Biochemist: Which surface of the target, a bacterial LysR family transcriptional regulator, does this antibody Fv cover?

Target sequence: GYKVLKNQQKLMYLESIELYSNITKAAAHLFISQPYLSKVIKQLENELEIKLIQSQGHQTFLTYAGQRYLFYLKEIDMIERQMAKELYLIR

Starting Fv sequence: VH: QVQLVQSGAEMKKPGSSVKVSCKASGGTFSNYRVDWVRQAPGQGLEWMGGILPFLGRTKYAEKFQGRLTITADRATNTAYMELSSLRFEDTAIYYCARIELLDKPLGVMHYWGQGTLVTVSS VL: DIVMTQSPLSLPVTPGEPASISCRSNQSFPESDAKSGINWYLQRPGQSPQVLIYFLSKRAPGVPDRFSGSGSGTDFTLKISRVEAEDVGVYYCMQDLRPPLTFGPGTKVDIK

Folding the sequences together gives this model.
Amino acid sequence: GYKVLKNQQKLMYLESIELYSNITKAAAHLFISQPYLSKVIKQLENELEIKLIQSQGHQTFLTYAGQRYLFYLKEIDMIERQMAKELYLIR
Amino acid sequence: QVQLVQSGAEMKKPGSSVKVSCKASGGTFSNYRVDWVRQAPGQGLEWMGGILPFLGRTKYAEKFQGRLTITADRATNTAYMELSSLRFEDTAIYYCARIELLDKPLGVMHYWGQGTLVTVSS
Amino acid sequence: DIVMTQSPLSLPVTPGEPASISCRSNQSFPESDAKSGINWYLQRPGQSPQVLIYFLSKRAPGVPDRFSGSGSGTDFTLKISRVEAEDVGVYYCMQDLRPPLTFGPGTKVDIK
């Protein structure tokens, strides 16, 4: 079967990679294994048909596409939070 | 702005268990990690473990493996730690600390609870 | 486990004077790792710890610029350029590069 990530998971994974510039440290920070994180990112790249991360030596960086994808994931998160807040206030 | 409020002080006997709560206000449940840090009287800070509620992932310092359970209730924005088989040396102030994953400052224990004194005596 | 040590353990200070606290790890960190995993906390009497410096040298929000952090390899330093009375308390270094997260033993800063 195919595994589909929620937007919040994508957000946490990509933000942590951006924060640490190190996929092993990002994985440790999220209490997951580095092979798992690497696999999940690769799967997402295959689905989107674009590279989101690149490596140079021991460091891992978001590509320009990765940075833009992360930006939009944050915008979606903000809109979802505002929607939930508004619906709560309506009830 | 996030505030963490912990449950009140506990008096416990050796061999019993204690459960400490840590309720967050002003934050979301999906974008942070909660760690537990304790401080024995006159001693320094000791990391015990933590939880990422949205991912359902926990990590424990080896010293506490088997005795410590960290959980979270997403509906109430509350994290818990439960320490079993209490010993006299578990007497300490227990702190929760929140690490933001998406809001600055990222990756650091920026928000701390007020601490919960747990006293283990017979 | 990574062991963090600090010196001095007790540091009497005079307001207006500089102060320096040393932190040492029992394992060497590559420079890129140190920049993401070395932190400093202040615990004032009767209060919860508060972060001062994270990611080796970044000041937390609201922390005055008289506080600075630096270091590499096994040696890390917190400097206070001009000590003020409000700076009394216990200063802890901490590494969060490799679980379990470990703190140094603390440096108690007091007014002479």

Structural biologist: A mostly helical patch running from Gln8 to Leu30, plus the loop residues Phe31 and Ile32 and, farther along, Arg81. Antibody residues are marked HC (heavy chain) or LC (light chain) and numbered sequentially along each chain; unmarked residues are the target's. Every structure and outcome here is a model's prediction, untested by experiment.

Biochemist: Is the interaction likely to be reinforced by HC I51G + D103Y?

Structural biologist: No, it is predicted to be badly undermined. HC Asp103 forms a salt bridge with Arg81, which neutral tyrosine cannot keep. HC Ile51 only grazes Phe31, but glycine may loosen CDR-H2. The variant cannot be placed reliably, so either substitution could be responsible.

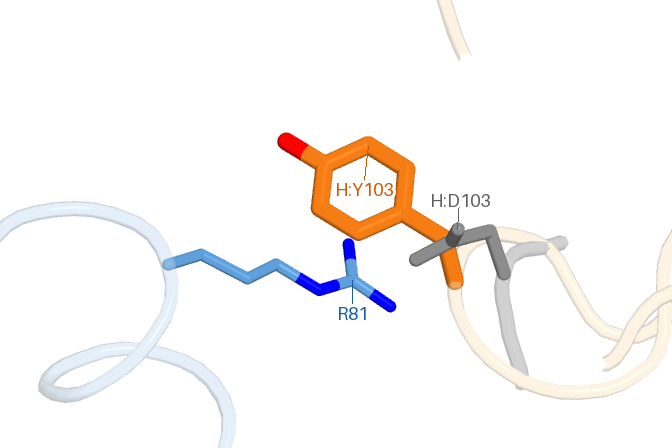
HC D103Y laid onto the earlier design's pose near Arg81, with the old side chain gray, the new one orange and the target blue. Here and below, any dashes link polar atoms that lie close in one sampled model; the discussion ignores those that don't recur across predictions.

Biochemist: True or false: HC R33Q + L52F would outperform the starting design.

Structural biologist: False, it is expected to fall far short. HC Arg33 hydrogen-bonds to His29, including its backbone, and lies against Phe31, while HC Leu52 touches Leu30 and Phe31. Glutamine is shorter and uncharged, and phenylalanine is bulkier, but no dependable pose emerges to show which matters.

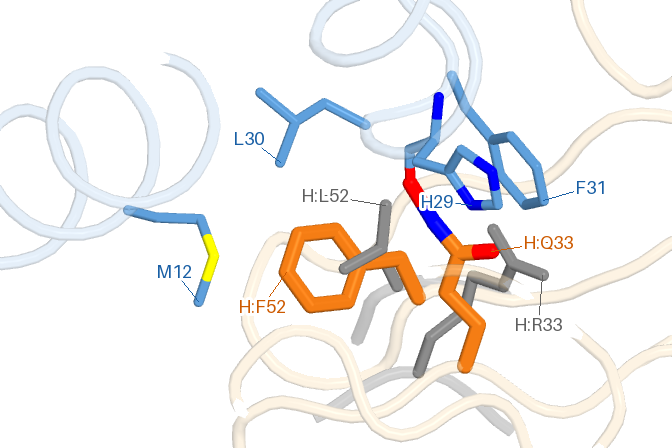
HC R33Q + L52F with Met12, His29, Leu30 and Phe31.

Biochemist: What does HC N31Q + L52E do to the strength of the complex?

Structural biologist: It weakens it, by prediction. HC Gln31 rests on Met12, which the asparagine only brushes. HC Glu52 also meets Met12, but gives up the leucine's contacts with Leu30 and Phe31. A carboxylate probably suits this greasy patch poorly.

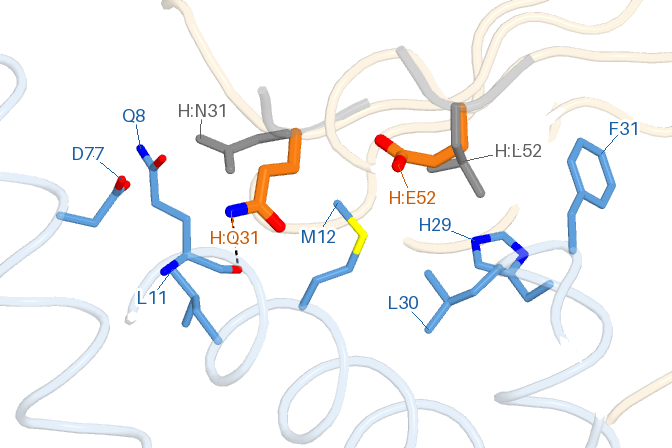
HC N31Q + L52E with Gln8, Met12, Leu30, Phe31 and nearby residues.

Biochemist: Would HC L55I + L106Y reinforce the interaction?

Structural biologist: No, predicted binding is far poorer, with no trustworthy pose. HC Leu55 nestles among Gln9, Met12, Tyr13 and Leu30, and HC Leu106 lies along Glu15 and Leu19. Isoleucine branches closer to the backbone and tyrosine needs more room, so either might spoil a close fit.

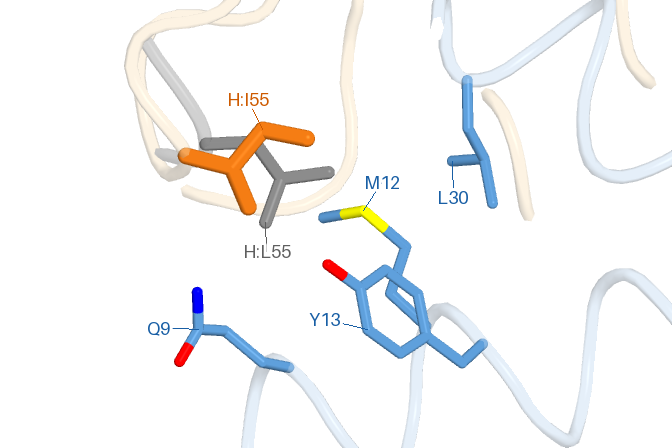
HC L55I with Gln9, Met12, Tyr13 and Leu30.

Biochemist: True or false: HC L52F + LC S36D would bind better than the starting design.

Structural biologist: False, it underperforms in the model. HC Phe52 reaches Met12 and Leu30 but loses Phe31. HC Leu55 comes off Met12 and Leu30, and HC Leu101 off Met12, suggesting that the ring crowds them. LC position 36 trades its Tyr20 contact for a backbone hydrogen bond to Lys25. New CDR-H3 contacts with Met12, Leu19 and Tyr20 apparently fail to compensate.

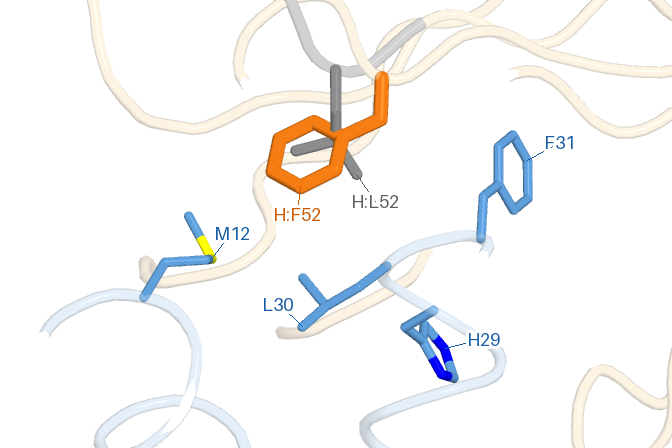
HC L52F with Met12, His29, Leu30 and Phe31.

Biochemist: How does HC R33K + LC S36G affect the complex?

Structural biologist: Its computed strength drops sharply, and the pose becomes uncertain. Lysine keeps the charge of HC Arg33 but lacks the flat guanidinium group that may suit His29 and Phe31. Glycine also removes the LC serine side chain beside Tyr20, so the blame cannot be assigned.

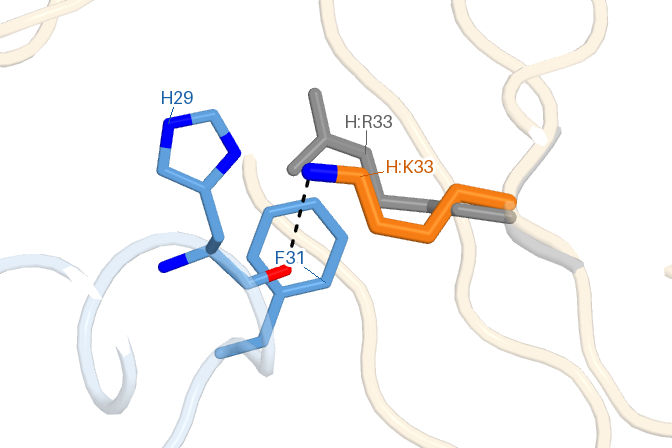
HC R33K with His29 and Phe31.

Biochemist: Is LC D33E + I38L likely to reinforce the interaction?

Structural biologist: Yes, likely reinforced, making this the best design so far. The contacts do not explain it. LC Glu33 skims Asn22 just as the aspartate does, LC position 38 has no lasting target contact with either side chain, and LC Leu97 loses its packing against Lys25. Both substitutions carry forward.

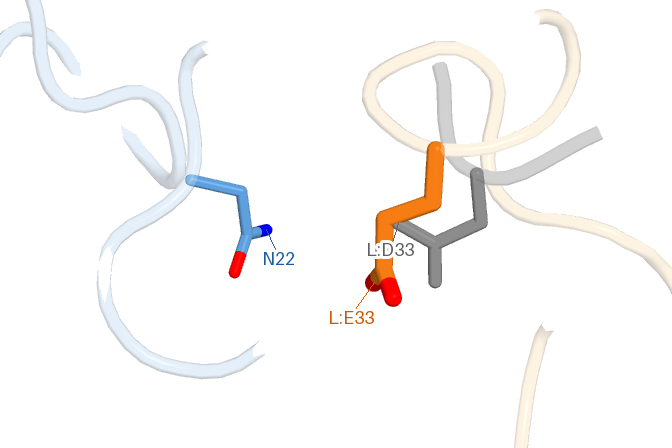
LC D33E with Asn22.

Biochemist: True or false: HC L102F + LC D96S would outperform that design.

Structural biologist: False, it is predicted to trail by a wide margin. In CDR-H3, HC Phe102 keeps the leucine's Leu11 contact but swaps Glu15 for Lys74, and HC Leu101 leaves His29. LC Ser96 keeps the backbone hydrogen bond to Lys25 and adds one to His29, yet removes a negative charge near that lysine. Either the bulk or the lost charge could be costly.

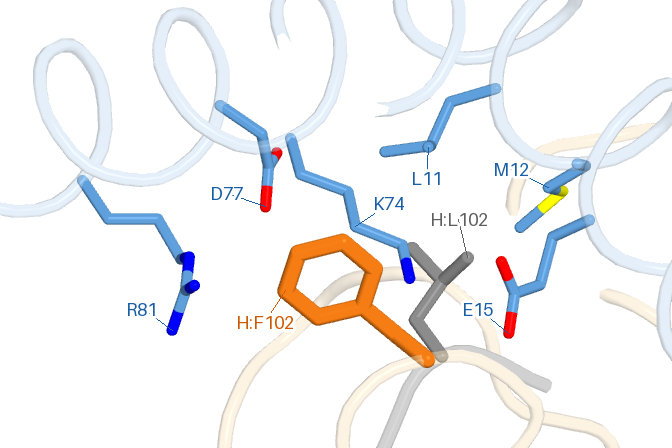
HC L102F with Leu11, Glu15, Lys74 and nearby residues.

Biochemist: What does HC G50Y + L52Y do to binding strength?

Structural biologist: It lowers it greatly in the prediction, leaving no credible pose. HC Gly50 sits at the edge of Phe31, and HC Leu52 contacts Leu30 and Phe31. Two tyrosines probably overfill that space.

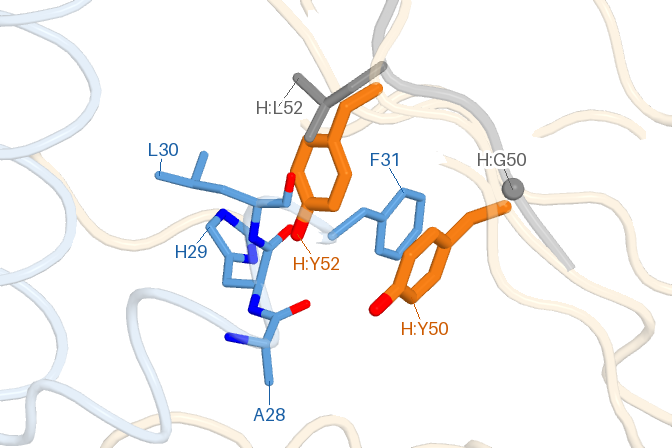
HC G50Y + L52Y laid onto the earlier design's pose, with Ala28, His29, Leu30 and Phe31.

Biochemist: Is the interaction likely to gain from HC T58Y + G107D?

Structural biologist: No, it is likely undermined. HC position 58 stays marginal to Phe31. HC Asp107 presses against Leu19 and Tyr20 and hydrogen-bonds to the tyrosine, where glycine hardly makes contact. Other gains include a salt bridge from LC Asp96 to Lys25, but HC Leu106 loses Leu19. Putting a charge against that hydrophobic residue may cost more than the new contacts return.

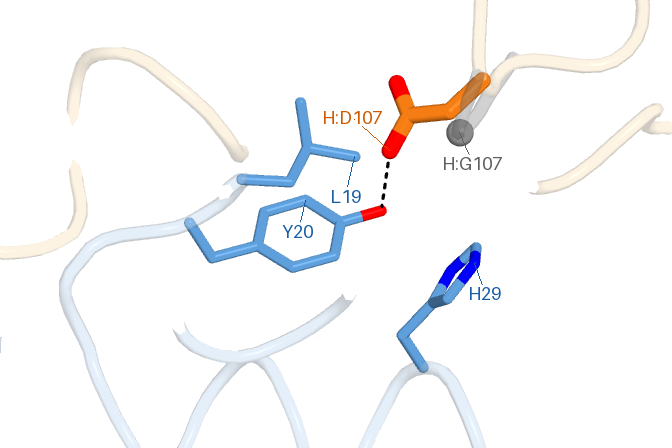
HC G107D with Leu19, Tyr20 and His29.

Biochemist: True or false: HC L55I + T58S would beat the best design so far.

Structural biologist: False, it is expected to do much worse, and its placement is unreliable. HC Leu55 here touches Gln9 and Met12, whereas HC Thr58 merely brushes Phe31. Both variants with HC Ile55 lose a clear pose, which suggests that leucine's shape matters, though neither isolates it.

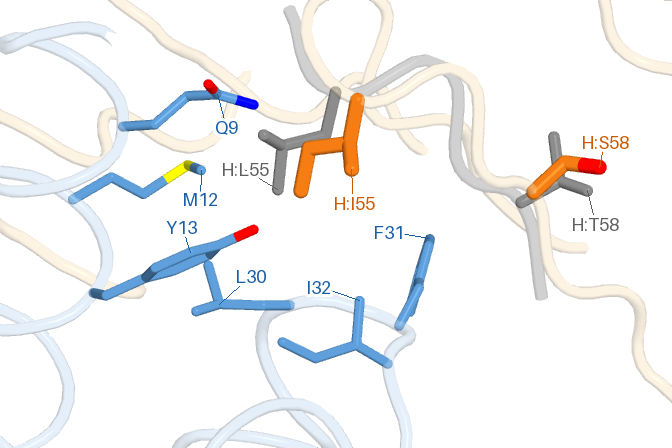
HC L55I + T58S with Gln9, Met12, Tyr13, Leu30, Phe31 and Ile32.

Biochemist: What happens to the complex with HC I51V + LC L97Q?

Structural biologist: It is predicted to strengthen, and this becomes the best design so far. LC Gln97, in CDR-L3, hydrogen-bonds to Lys25, which the leucine scarcely reaches. LC Lys35 gains hydrogen bonds with Leu19 and Lys25, while LC Ser36 loses Tyr20 and LC Asp96 loses its bond to Lys25. HC Val51, like isoleucine, only skirts Phe31. A polar partner for Lys25 plausibly helps, but the substitutions are retained as a pair.

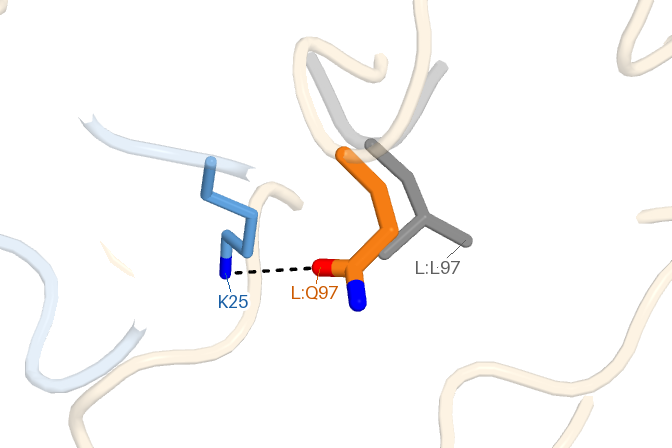
LC L97Q with Lys25.

Biochemist: Would HC S30D + L101I reinforce the interaction?

Structural biologist: Yes, likely reinforced, so both join the best design so far. HC Ile101 keeps the leucine's contacts with Met12 and His29 and adds Leu30, while HC Leu52 shifts from Phe31 to Met12. HC position 30 stays peripheral, near Met12 instead of Arg81. Fuller hydrophobic packing seems the likelier cause, though the aspartate may contribute.

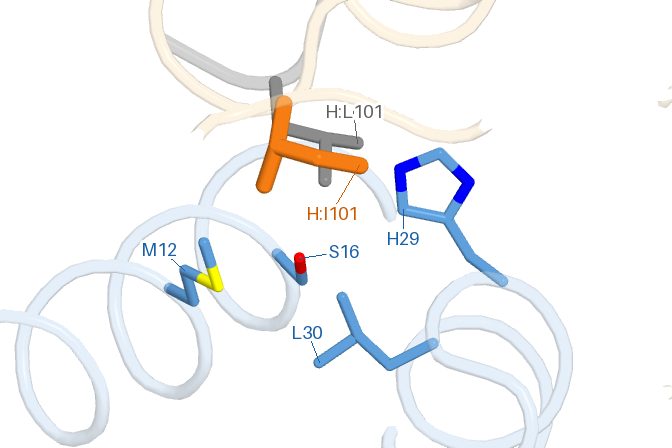
HC L101I with Met12, Ser16, His29 and Leu30.

Biochemist: True or false: HC N31D + V51I would improve on that.

Structural biologist: False, it is computed to underperform. HC Asn31 now hydrogen-bonds to Gln8 and touches Met12; aspartate trades those contacts for a salt bridge with Arg81. An exposed ion pair may be worth less than what it replaces. Restoring HC Ile51 leaves its faint Phe31 contact unchanged, but could also play a part.

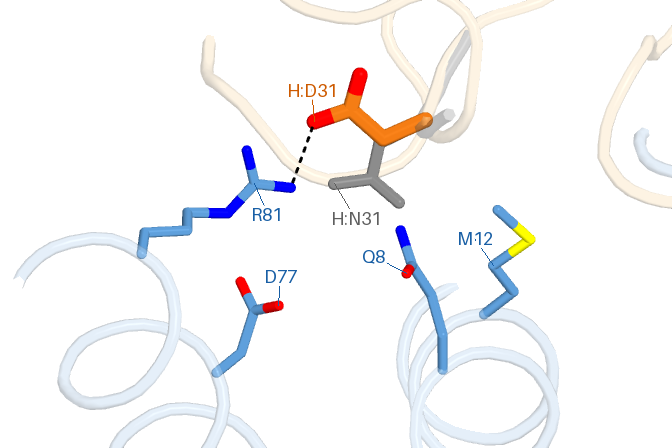
HC N31D with Gln8, Met12, Asp77 and Arg81.

Biochemist: What does HC R33E + F54Y do to the strength of the complex?

Structural biologist: It weakens it severely in the model, and no convincing pose remains. Glutamate reverses the charge of HC Arg33, and its side chain cannot donate the hydrogen bond to the His29 backbone. Tyrosine adds a hydroxyl where HC Phe54 meets Gln8 and Met12. Every replacement of this arginine fares badly, although always alongside another substitution.

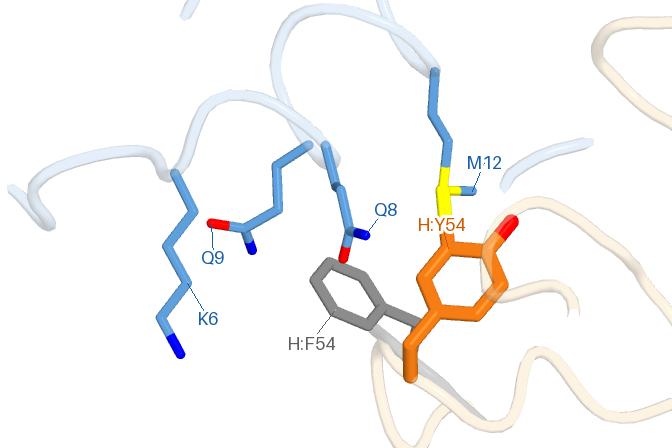
HC F54Y with Lys6, Gln8, Gln9 and Met12.

Biochemist: Is the interaction likely to be reinforced by HC I101L + LC F55V?

Structural biologist: No, it is expected to suffer heavily. HC Leu101 keeps Met12 but loses His29 and Leu30. LC Val55, in CDR-L2, loses the phenylalanine's hold on Leu19 and Tyr20, probably because it is too short. A salt bridge from LC Glu33 to Lys25 also disappears, and new contacts with Gln9 and His29 do not appear to make up the loss.

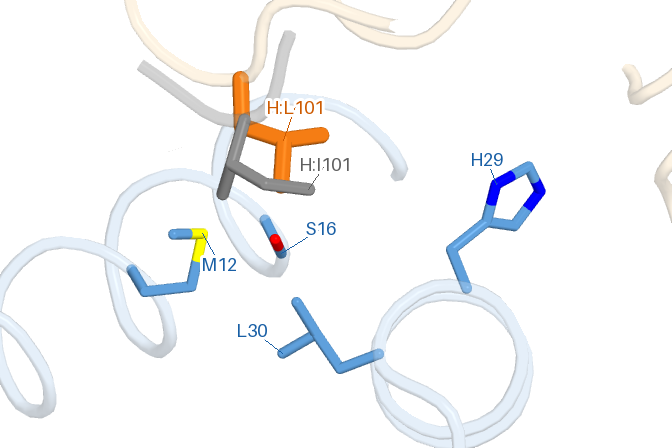
HC I101L with Met12, Ser16, His29 and Leu30.

Biochemist: Which design is best overall?

Structural biologist: The one combining HC S30D + I51V + L101I with LC D33E + I38L + L97Q. It is predicted to bind far better than the starting design, with a confidently modelled interface.

Final Fv sequence: VH: QVQLVQSGAEMKKPGSSVKVSCKASGGTFDNYRVDWVRQAPGQGLEWMGGVLPFLGRTKYAEKFQGRLTITADRATNTAYMELSSLRFEDTAIYYCARIEILDKPLGVMHYWGQGTLVTVSS VL: DIVMTQSPLSLPVTPGEPASISCRSNQSFPESEAKSGLNWYLQRPGQSPQVLIYFLSKRAPGVPDRFSGSGSGTDFTLKISRVEAEDVGVYYCMQDQRPPLTFGPGTKVDIK

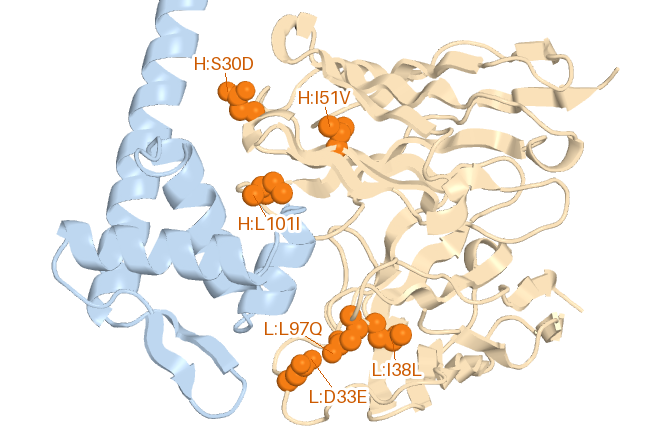
The whole final complex, with the target pale blue, the binder pale orange and side chains that differ from the start as orange spheres.

Biochemist: So what does this target want from a binder?

Structural biologist: The predictions favor closely fitted hydrophobic side chains around Met12 and Leu30: HC Leu52, Phe54, Leu55 and Ile101. HC Leu102 and Leu106 extend that cover across Leu11, Glu15 and Leu19, and aromatic LC Phe55 spans Leu19 and Tyr20.

Around this core, they favor specific polar partners: HC Arg33 for the His29 backbone and Phe31, neutral HC Asn31 for Gln8, and LC Glu33, Lys35 and Gln97 for Lys25.

They disfavor rings at HC positions 50, 52, 102 and 106, acids at HC 31, 52 and 107, replacing HC Arg33 or Leu55 even conservatively, and shrinking LC Phe55. Because the substitutions come in pairs, each preference is an inference, and an added hydrogen bond or salt bridge does not guarantee better predicted binding.